User: A glutamate on a helix of the target, a response regulator from Colwelliaceae, draws an arginine and a lysine from different chains of an antibody Fv. How do mutations in the Fv affect recognition of this site?

Target: MTDIVNVFYVEDDKDEVELMSLYLNRYNLQPKIVLHIADTVDEAKQMFNLEKYSLALIDWNLPDGTGGDIALHIRNADSSFPIVFLSGLVTVSLVNEAKTYDPEAFLEKDYNKKFIEEIYAILKRDS

Starting Fv: VH: QVQLVQSGAEVQKPGASVKVSCKASGYTSTYYYINWVRQATGQGLEWMGWMLLEKDKKGYAQKFQGRVTLTRNTSISTAYMELTSLRSEDTAVYYCATRTLVVGDDTTLFEYWGQGTLVTVSS VL: DIQLTQSPSSLSASVGDSVTITCRASQGIGELVAWYQQRPGKVPEVLIYAADNLYSGVPSRFSGSGSGTDFTLTISSLQPEDVATYYCQKFLLSPKTFGQGTRLEIK

In silico complex, binder last:
């Protein structure tokens, strides 16, 4: 199947955006993911739309807050919307803090096939 | 299709500044990183920095930090590279280039180069 | 700073030959290398991204390989139009450093 799926992506680092975009296309997985990018908490709150996106990929560390601030915004609108948190380092402390937002996962950014396949597994599970 | 059209050739004296423009057209995504690359006559390619056309985000190669300034005018889809304190070794062809990202409606990876702008620094 | 060193600096080969150009990075860059062709008097054109992926429209006689610090560009069955300077580049991530180039000539 050659469907397109829209994914909300919050990331402020240019290199991380380029890596995510590259690796999402590298393995020819289906459906094709189209990223919609915000680079701050404030922009993310303005851009987020319950009807447009199938998944939110949210970097935990942002210049004006954390991924938790965005997740709270999303949870105020839809308690079940699929959220994946991303971080360069995942700790027990961060995972425990993130659990209050009921995310699908908290993933370490380790751009490889397994990382991408985990995102796709979540996407297909919630479709 | 994406096209990058650069401003015309420039002749400058040592110590002066030059500002090269790069007008983008034909793109459907809002996320294009404009890269600047120069090439002195008979020499290799040298990356100078990048700028996101849509937002005021940019980065510089360490060699050019402090002498290069990247700016943009989004209403006319144009990026600018300004190089100051020019020296004769800055004589080169300056290129802008972009690669599509798979962001928004772009699903194919392409790379586009401007035609180049010759900057000559001579007394 | 990362440095990319190409070998050889120049080479001369005959039509139909298979040629290989190498690129060594001063530190590991995974698979993030691009290869460019610059024909005399022309702007550079990308051939390969992510070490081994051909861009659309690039002839299949071009191929790339490598990971970590050591990368190769191979041209099988060399054609007259392949006369050019070839560059490797650290692809995608800053600093996007180029190798010094390899000039290819036809005997």
């Amino acid at each position: 199947m050659t469907d397109i799926v829209n994914v909300f992506y919050v990331e402020d680092d240019k290199d991380e955006v380029e890596l995510m975009s590259l690796y999402l296309n590298r393995y020819n997985l289906q459906p094709k993911i189209v990223l919609h990018i915000a680079d701050t908490v404030d922009e993310a709150k303005q851009m987020f739309n319950l009807e447009k996106y199938s998944l939110a990929l949210i970097d935990w560390n942002l210049p004006d807050g954390t991924g938790g601030d965005i997740a709270l915004h999303i949870r105020n609108a839809d308690s079940s919307f699929p959220i994946v948190f991303l971080s360069g380092l995942v700790t027990v402390s961060l995972v425990n803090e993130a659990k209050t937002y009921d995310p699908e996962a908290f993933l370490e950014k380790d751009y490889n096939k397994k990382f991408i396949e985990e995102i796709y597994a979540i996407l297909k599970r919630d479709s | 299709q994406v096209q990058l059209v650069q401003s015309g050739a420039e002749v400058q004296k040592p110590g002066a500044s030059v500002k090269v423009s790069c007008k983008a057209s034909g793109y459907t995504s809002t996320y294009y990183y404009i890269n600047w690359v120069r090439q002195a006559t008979g020499q290799g390619l040298e990356w100078m920095g990048w700028m996101l056309l849509e937002k005021d985000k940019k980065g510089y190669a360490q060699k050019f930090q402090g002498r290069v300034t990247l700016t943009r005018n989004t209403s006319i889809s144009t990026a600018y590279m300004e190089l100051t304190s020019l020296r004769s070794e800055d004589t080169a062809v300056y290129y802008c280039a972009t690669r599509t990202l798979v962001v928004g409606d772009d699903t194919t990876l392409f790379e586009y180069w401007g035609q180049g702008t010759l900057v000559t620094v001579s007394s | 700073d990362i440095q990319l060193t190409q070998s050889p600096s120049s080479l001369s080969a005959s039509v139909g030959d298979s040629v290989t150009i190498t690129c060594r990075a001063s530190q590991g860059i995974g698979e993030l290398v691009a290869w460019y062709q610059q024909r005399p008097g022309k702007v550079p054109e990308v051939l390969i991204y992510a070490a081994d992926n051909l861009y659309s429209g690039v002839p299949s006689r071009f191929s790339g390989s490598g990971s970590g610090t050591d990368f190769t560009l191979t041209i099988s069955s060399l054609q007259p139009e392949d006369v050019a300077t070839y560059y490797c580049q650290k692809f995608l991530l800053s600093p996007k450093t180029f190798g010094q180039g390899t000039r290819l000539e036809i005997k």

Model: The structures are modelled, and every effect on binding is an estimate untested by experiment. Numbering runs sequentially along each chain. Antibody residues carry VH or VL, and the rest belong to the target.

That glutamate is Glu18, which forms salt bridges with VH Arg99 and VL Lys96. Around it, VL covers Leu19 and Leu22 and offers acidic side chains to Arg26, while VH lysines reach Asp39 and Glu43.

User: Does binding go up, down or stay flat with VH Thr30→Asn/VL Asn53→Leu?

Model: Up, by prediction. VL Leu53 trades a hydrogen bond to Arg26 for packing against it, plausibly because arginine has a hydrocarbon stretch below its charged tip. VH Asn30 grazes Ile37 and Glu43, where threonine has no lasting contact, and VH Leu101 leaves Glu18. Neither mutation can be credited alone, and both go into the current lead.

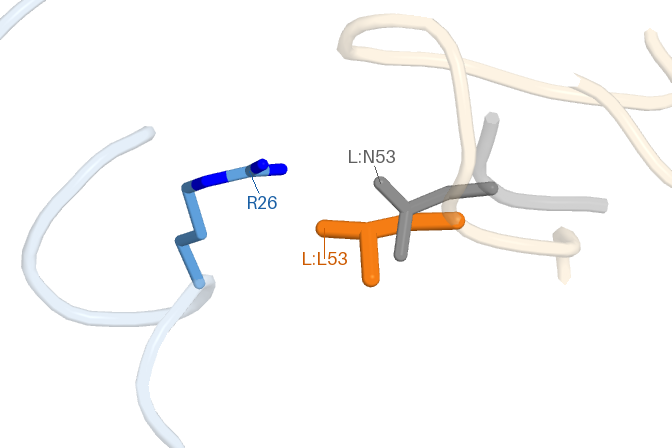
VL Asn53→Leu beside Arg26, with the old side chain gray, the new one orange and the target's residues blue. In every panel, a dashed line is a polar contact in that particular model; only those that persist from model to model count as bonds in the text.

User: Is the VH Thr107→Pro candidate a weaker or stronger partner?

Model: Apparently neither, in the models. Threonine only brushes Ile4, Asn25 and Val34, and proline makes no consistent contact. In the same loop, VH Val102 loses Ser21 and Asn25, and VH Val103 loses Ile37, at no evident cost. The current lead stays.

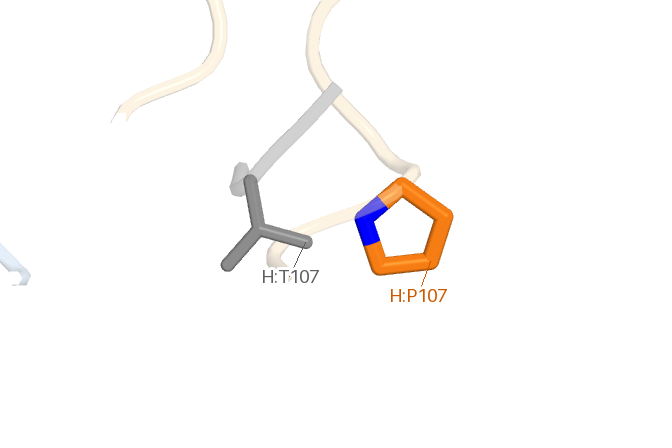
VH Thr107→Pro, with the old binder laid onto the new pose and no target residue near enough to draw.

User: Is VH Tyr33→Val an upgrade over the current lead?

Model: Yes, it's a predicted upgrade. Valine packs against Lys14 and Glu18 just as tyrosine does, while VH Val102 lets go of Asn25. A smaller nonpolar side chain may fit more comfortably against the helix, though the contacts alone don't explain the gain. VH Val33 joins the current lead.

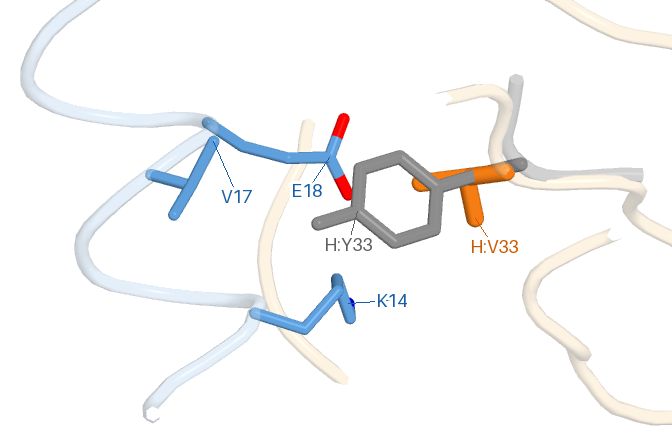
VH Tyr33→Val with target Lys14, Val17 and Glu18.

User: With that valine in place, how does VH Thr107→Pro affect recognition?

Model: Recognition is expected to suffer. Threonine now rests against Lys32, and proline keeps that contact while adding Ile4 and Val34, so lost packing is no explanation. Proline restricts the backbone, which may matter more for CDR-H3 as it sits in this design. The threonine stays.

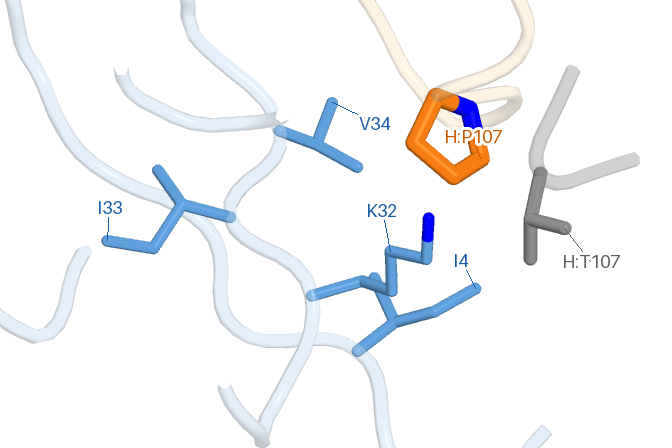
VH Thr107→Pro near target Ile4, Lys32, Ile33 and Val34, with the old binder laid onto the new pose.

User: Up, down or flat for VH Val33→Leu/VH Thr107→Asn?

Model: Flat, as computed. Leucine takes over valine's packing on Lys14 and Glu18, asparagine takes over threonine's on Lys32, and VH Val102 picks up Ser21. Each replacement seems to do its predecessor's job, and neither is carried forward.

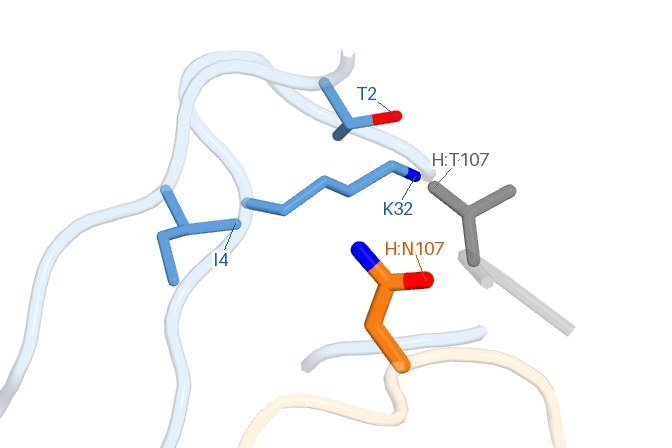
VH Thr107→Asn with target Thr2, Ile4 and Lys32.

User: Does VH Leu101→Asp make a weaker or stronger partner?

Model: Weaker, the prediction suggests. This CDR-H3 leucine lies against Ser21, whereas aspartate only skims Glu18, Ser21, Leu22 and Asn25. VH Val33 also loses Glu18. A negative charge probably sits poorly so near that glutamate, and the leucine is kept.

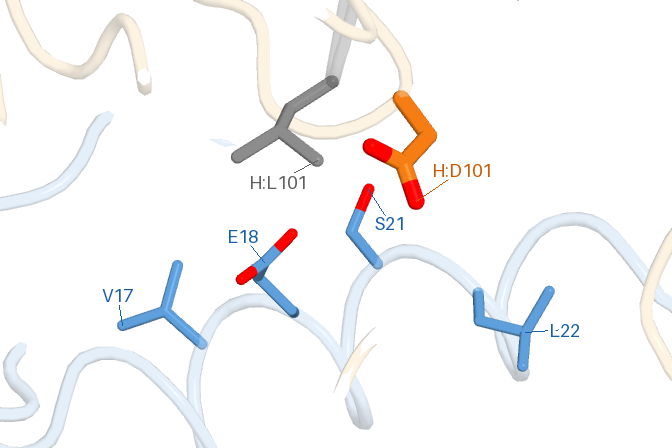
VH Leu101→Asp with target Val17, Glu18, Ser21 and Leu22.

User: Is VH Val103→Gln/VL Glu31→Val an upgrade?

Model: No, it's a modelled downgrade. VL Glu31 hydrogen-bonds and packs with Tyr23 and forms a salt bridge with Arg26, but valine hardly reaches either. VH Gln103 gives up valine's contact with Asn25, and Glu18 loses VH Val33 and VH Arg99. New contacts from VH Thr107 to Asn25 and Val34, and from VL Ala50 to Arg26, apparently don't compensate. The blame can't be divided, and both mutations are dropped.

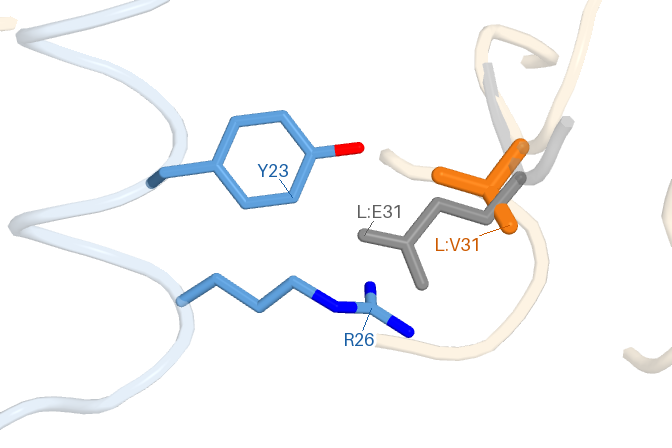
VL Glu31→Val with target Tyr23 and Arg26.

User: What does VH Lys55→Asn do to recognition?

Model: Predicted recognition suffers. This CDR-H2 lysine forms salt bridges with Asp39 and Glu43, while the shorter, neutral asparagine finds no regular partner. The Fv shifts, parting VH Val33 and VH Arg99 from Glu18, and VL Phe91 from Leu22. The lysine may help position the whole antibody, and it stays.

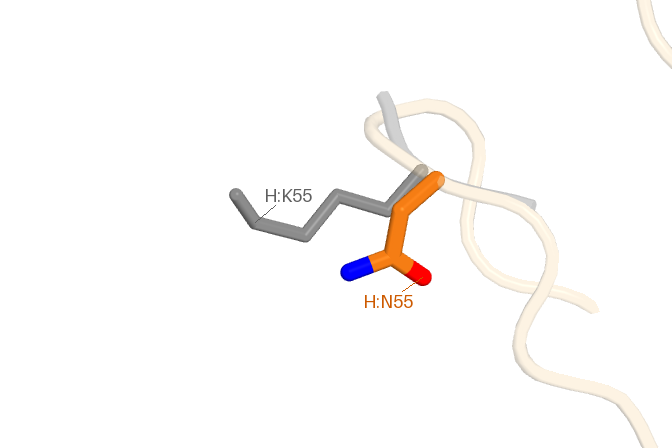
VH Lys55→Asn, with the old binder laid onto the new pose and no target residue within drawing range.

User: Is binding up, down or flat with VH Asn30→Lys/VH Tyr31→Asp?

Model: Far down, in the prediction. VH Tyr31 covers Val17 and Ile37, but aspartate lies against Lys14 instead, and VH Lys30 loses asparagine's faint contacts. The pose shifts and pulls VH Val33 off Lys14 and Glu18, and VH Trp50 off Lys14, despite gains such as a salt bridge from VH Lys57 to Asp12. Uncovering the hydrophobic patch is a plausible cause, though the mutations aren't separated. Neither is kept.

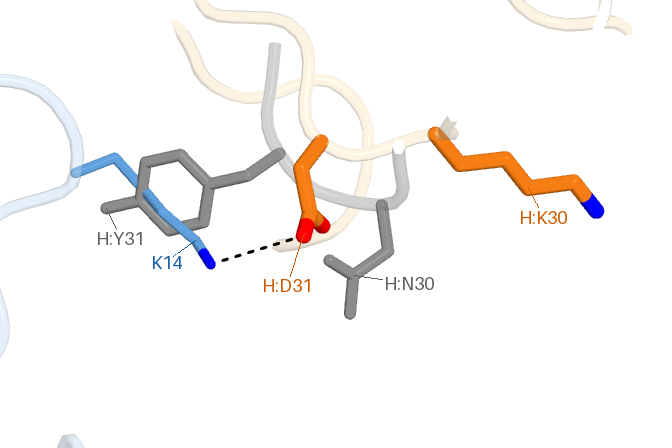
VH Asn30→Lys/VH Tyr31→Asp with target Lys14, the old binder laid onto the new pose.

User: Weaker or stronger with VH Val33→Thr?

Model: Weaker, it appears from the models. Threonine is about valine's size, but it replaces packing on Lys14 and Glu18 with a hydrogen bond to Glu18, which loses its salt bridge to VL Lys96. Packing gained by VH Leu101 and VL Ala50 doesn't make up for it. The hydroxyl may disturb the glutamate's charge pairing, and valine remains.

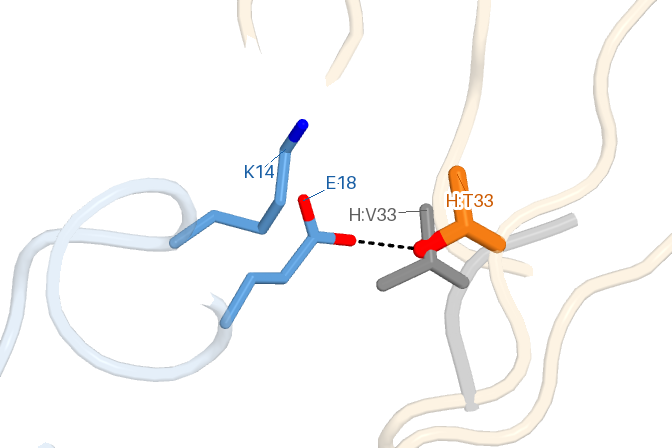
VH Val33→Thr with target Lys14 and Glu18.

User: Is VH Lys55→His an upgrade?

Model: No, it's a computed downgrade. Histidine still reaches Asp39 and Glu43, but with hydrogen bonds in place of salt bridges, while VL Ala50 gains Leu22. Histidine is mostly uncharged at neutral pH, so this and the asparagine candidate suggest that the acidic patch wants a full positive charge. Lysine stays.

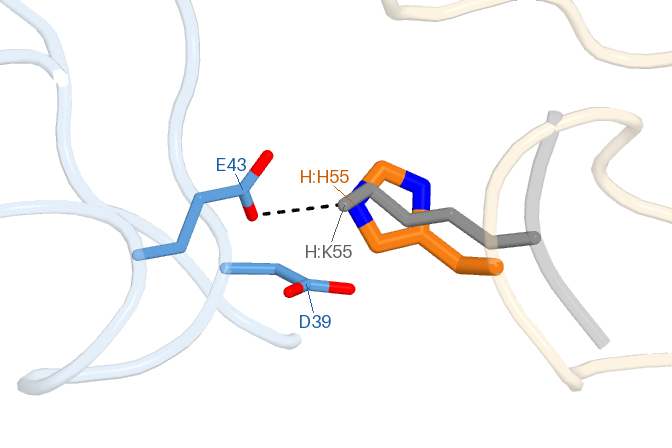
VH Lys55→His with target Asp39 and Glu43.

User: How does recognition respond to VH Gly104→Tyr?

Model: It suffers, according to the models. Tyrosine settles against Val34, which glycine scarcely meets, but the salt bridge from VH Arg99 to Glu18 disappears. CDR-H3 may need glycine's flexibility or small size here, and the current lead keeps it.

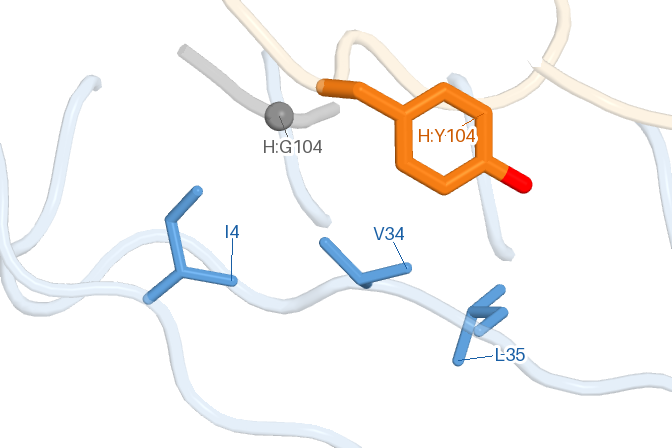
VH Gly104→Tyr with target Ile4, Val34 and Leu35.

User: Up, down or flat for VH Leu52→Asp?

Model: Down, by prediction. Both side chains at this CDR-H2 position only graze Lys14, so aspartate gains no salt bridge from its positive neighbour. The Fv adopts a different pose, which the local contacts don't explain. Leucine is retained.

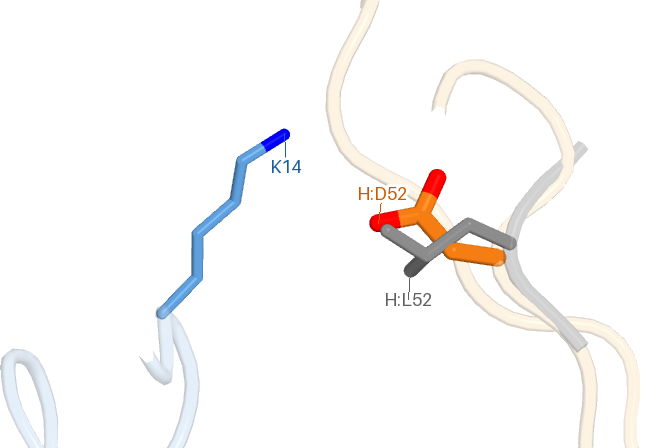
VH Leu52→Asp with target Lys14, the old binder laid onto the new pose.

User: Is VH Lys57→Arg/VL Leu53→Trp a weaker or stronger partner?

Model: Apparently neither, as modelled. Arginine preserves lysine's salt bridge with Asp39 and its hydrogen bond to the Asp12 backbone. Tryptophan lies on Leu22 and Asn25 instead of Arg26. VL Tyr49 loses Leu22 and VH Val33 loses Glu18, while VH Leu101 and VH Val102 gain packing along the helix. The exchanges may cancel out, and the current lead is unchanged.

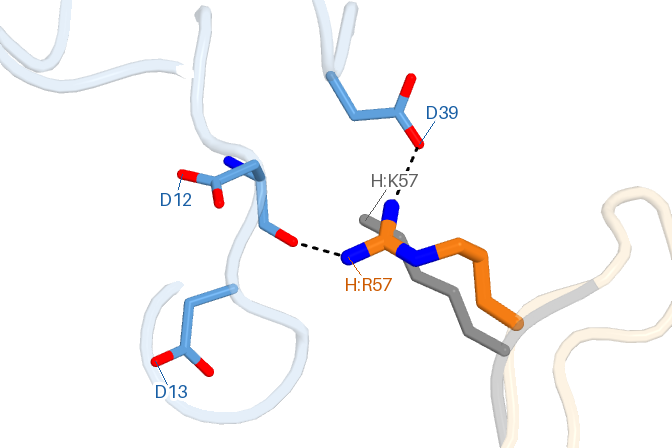
VH Lys57→Arg with target Asp12, Asp13 and Asp39.

User: Is VH Leu101→Glu an upgrade?

Model: No, a downgrade is predicted. Glutamate swaps leucine's packing on Ser21 for a hydrogen bond to Asn25, and Glu18 loses VH Val33 and VH Arg99. As with aspartate, the likely trouble is an acid close to the target's own glutamate. Leucine stays.

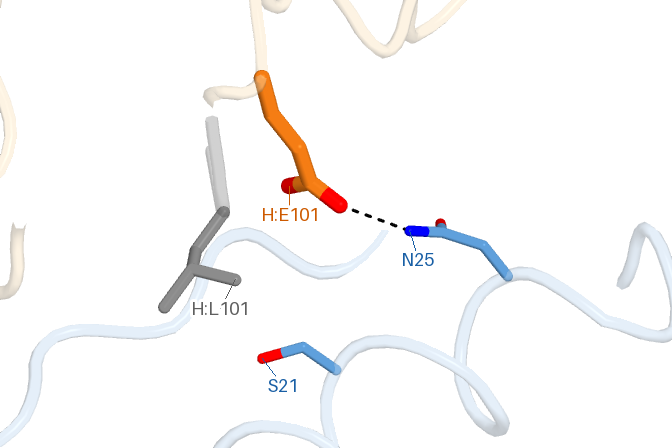
VH Leu101→Glu with target Ser21 and Asn25, the old binder laid onto the new pose.

User: What is the effect of VH Tyr31→Arg/VH Val103→Ala on recognition?

Model: Recognition is predicted to suffer badly. In the current lead, the tyrosine covers Val17 and Ile37 and the valine meets Asn25. This candidate can't be placed reliably on the target, so its contacts are unknown and lost packing is only a possible cause. Both mutations are left behind.

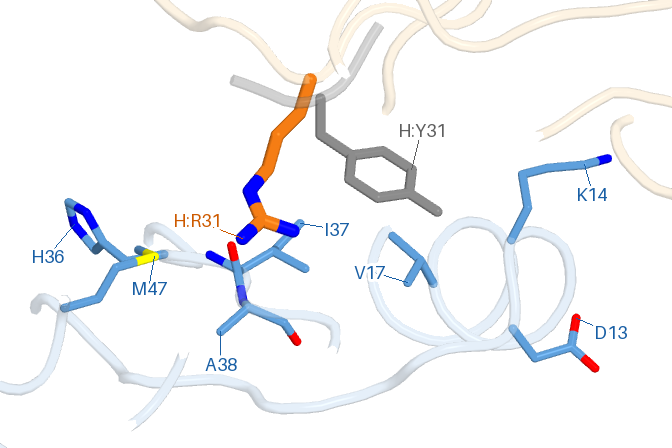
VH Tyr31→Arg laid onto the earlier design's pose, among target residues including Lys14, Val17 and Ile37.

User: Up, down or flat with VH Tyr31→Asn/VL Leu92→Tyr?

Model: Sharply down, as computed. Asparagine removes the ring that covers Val17 and Ile37, and tyrosine may be too bulky where VL Leu92 nestles against Glu18, Leu19 and Leu22. The models settle on no trustworthy arrangement, so both explanations are inferences. Neither mutation is adopted.

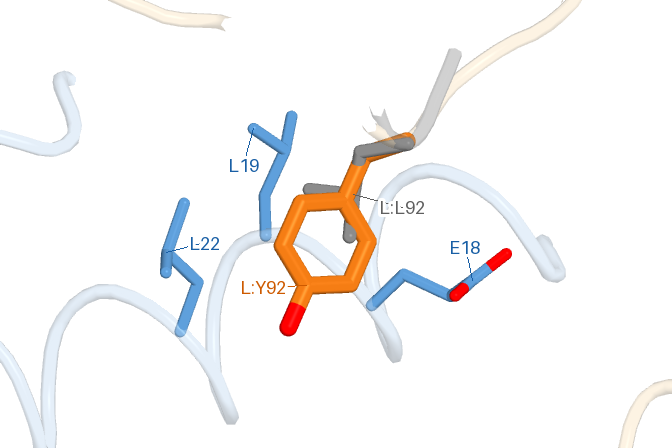
VL Leu92→Tyr laid onto the earlier design's pose, with target Glu18, Leu19 and Leu22.

User: Which design is best overall?

Model: The one carrying VH Thr30→Asn/VH Tyr33→Val/VL Asn53→Leu. It is predicted to bind far better than the starting Fv, and its interface is modelled with confidence.

Final Fv: VH: QVQLVQSGAEVQKPGASVKVSCKASGYTSNYYVINWVRQATGQGLEWMGWMLLEKDKKGYAQKFQGRVTLTRNTSISTAYMELTSLRSEDTAVYYCATRTLVVGDDTTLFEYWGQGTLVTVSS VL: DIQLTQSPSSLSASVGDSVTITCRASQGIGELVAWYQQRPGKVPEVLIYAADLLYSGVPSRFSGSGSGTDFTLTISSLQPEDVATYYCQKFLLSPKTFGQGTRLEIK

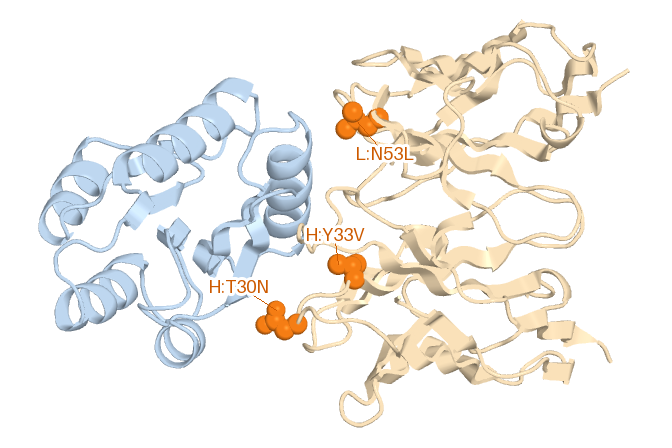
The whole final complex, with the target pale blue, the binder pale orange and side chains that differ from the start as orange spheres.

User: What does this target want from a binder?

Model: The predictions favor nonpolar packing surrounded by matched charges. Against Lys14 and Glu18, they prefer an aliphatic side chain at VH 33: valine beats tyrosine and threonine, and leucine looks tolerable. Glu18 should keep VH Arg99 and VL Lys96, since candidates that lose either pairing fare worse.

Asp39 and Glu43 call for a positive charge at VH 55, supported by lysine or apparently arginine at VH 57. Arg26 pairs with VL Glu31 and VL Asp52 and accepts packing from VL Leu53. VL Tyr49, VL Phe91, VL Leu92 and VL Leu93 cover the Leu19 and Leu22 patch, while VH Tyr31 covers Val17 and Ile37. Every candidate replacing VH Tyr31 falls steeply, though always alongside a second mutation.

The predictions disfavor acids at VH 52 and VH 101, a bulky ring at VH 104 and, with VH Val33 present, proline at VH 107. They also warn against gaining a hydrogen bond or extra packing at the expense of an existing salt bridge.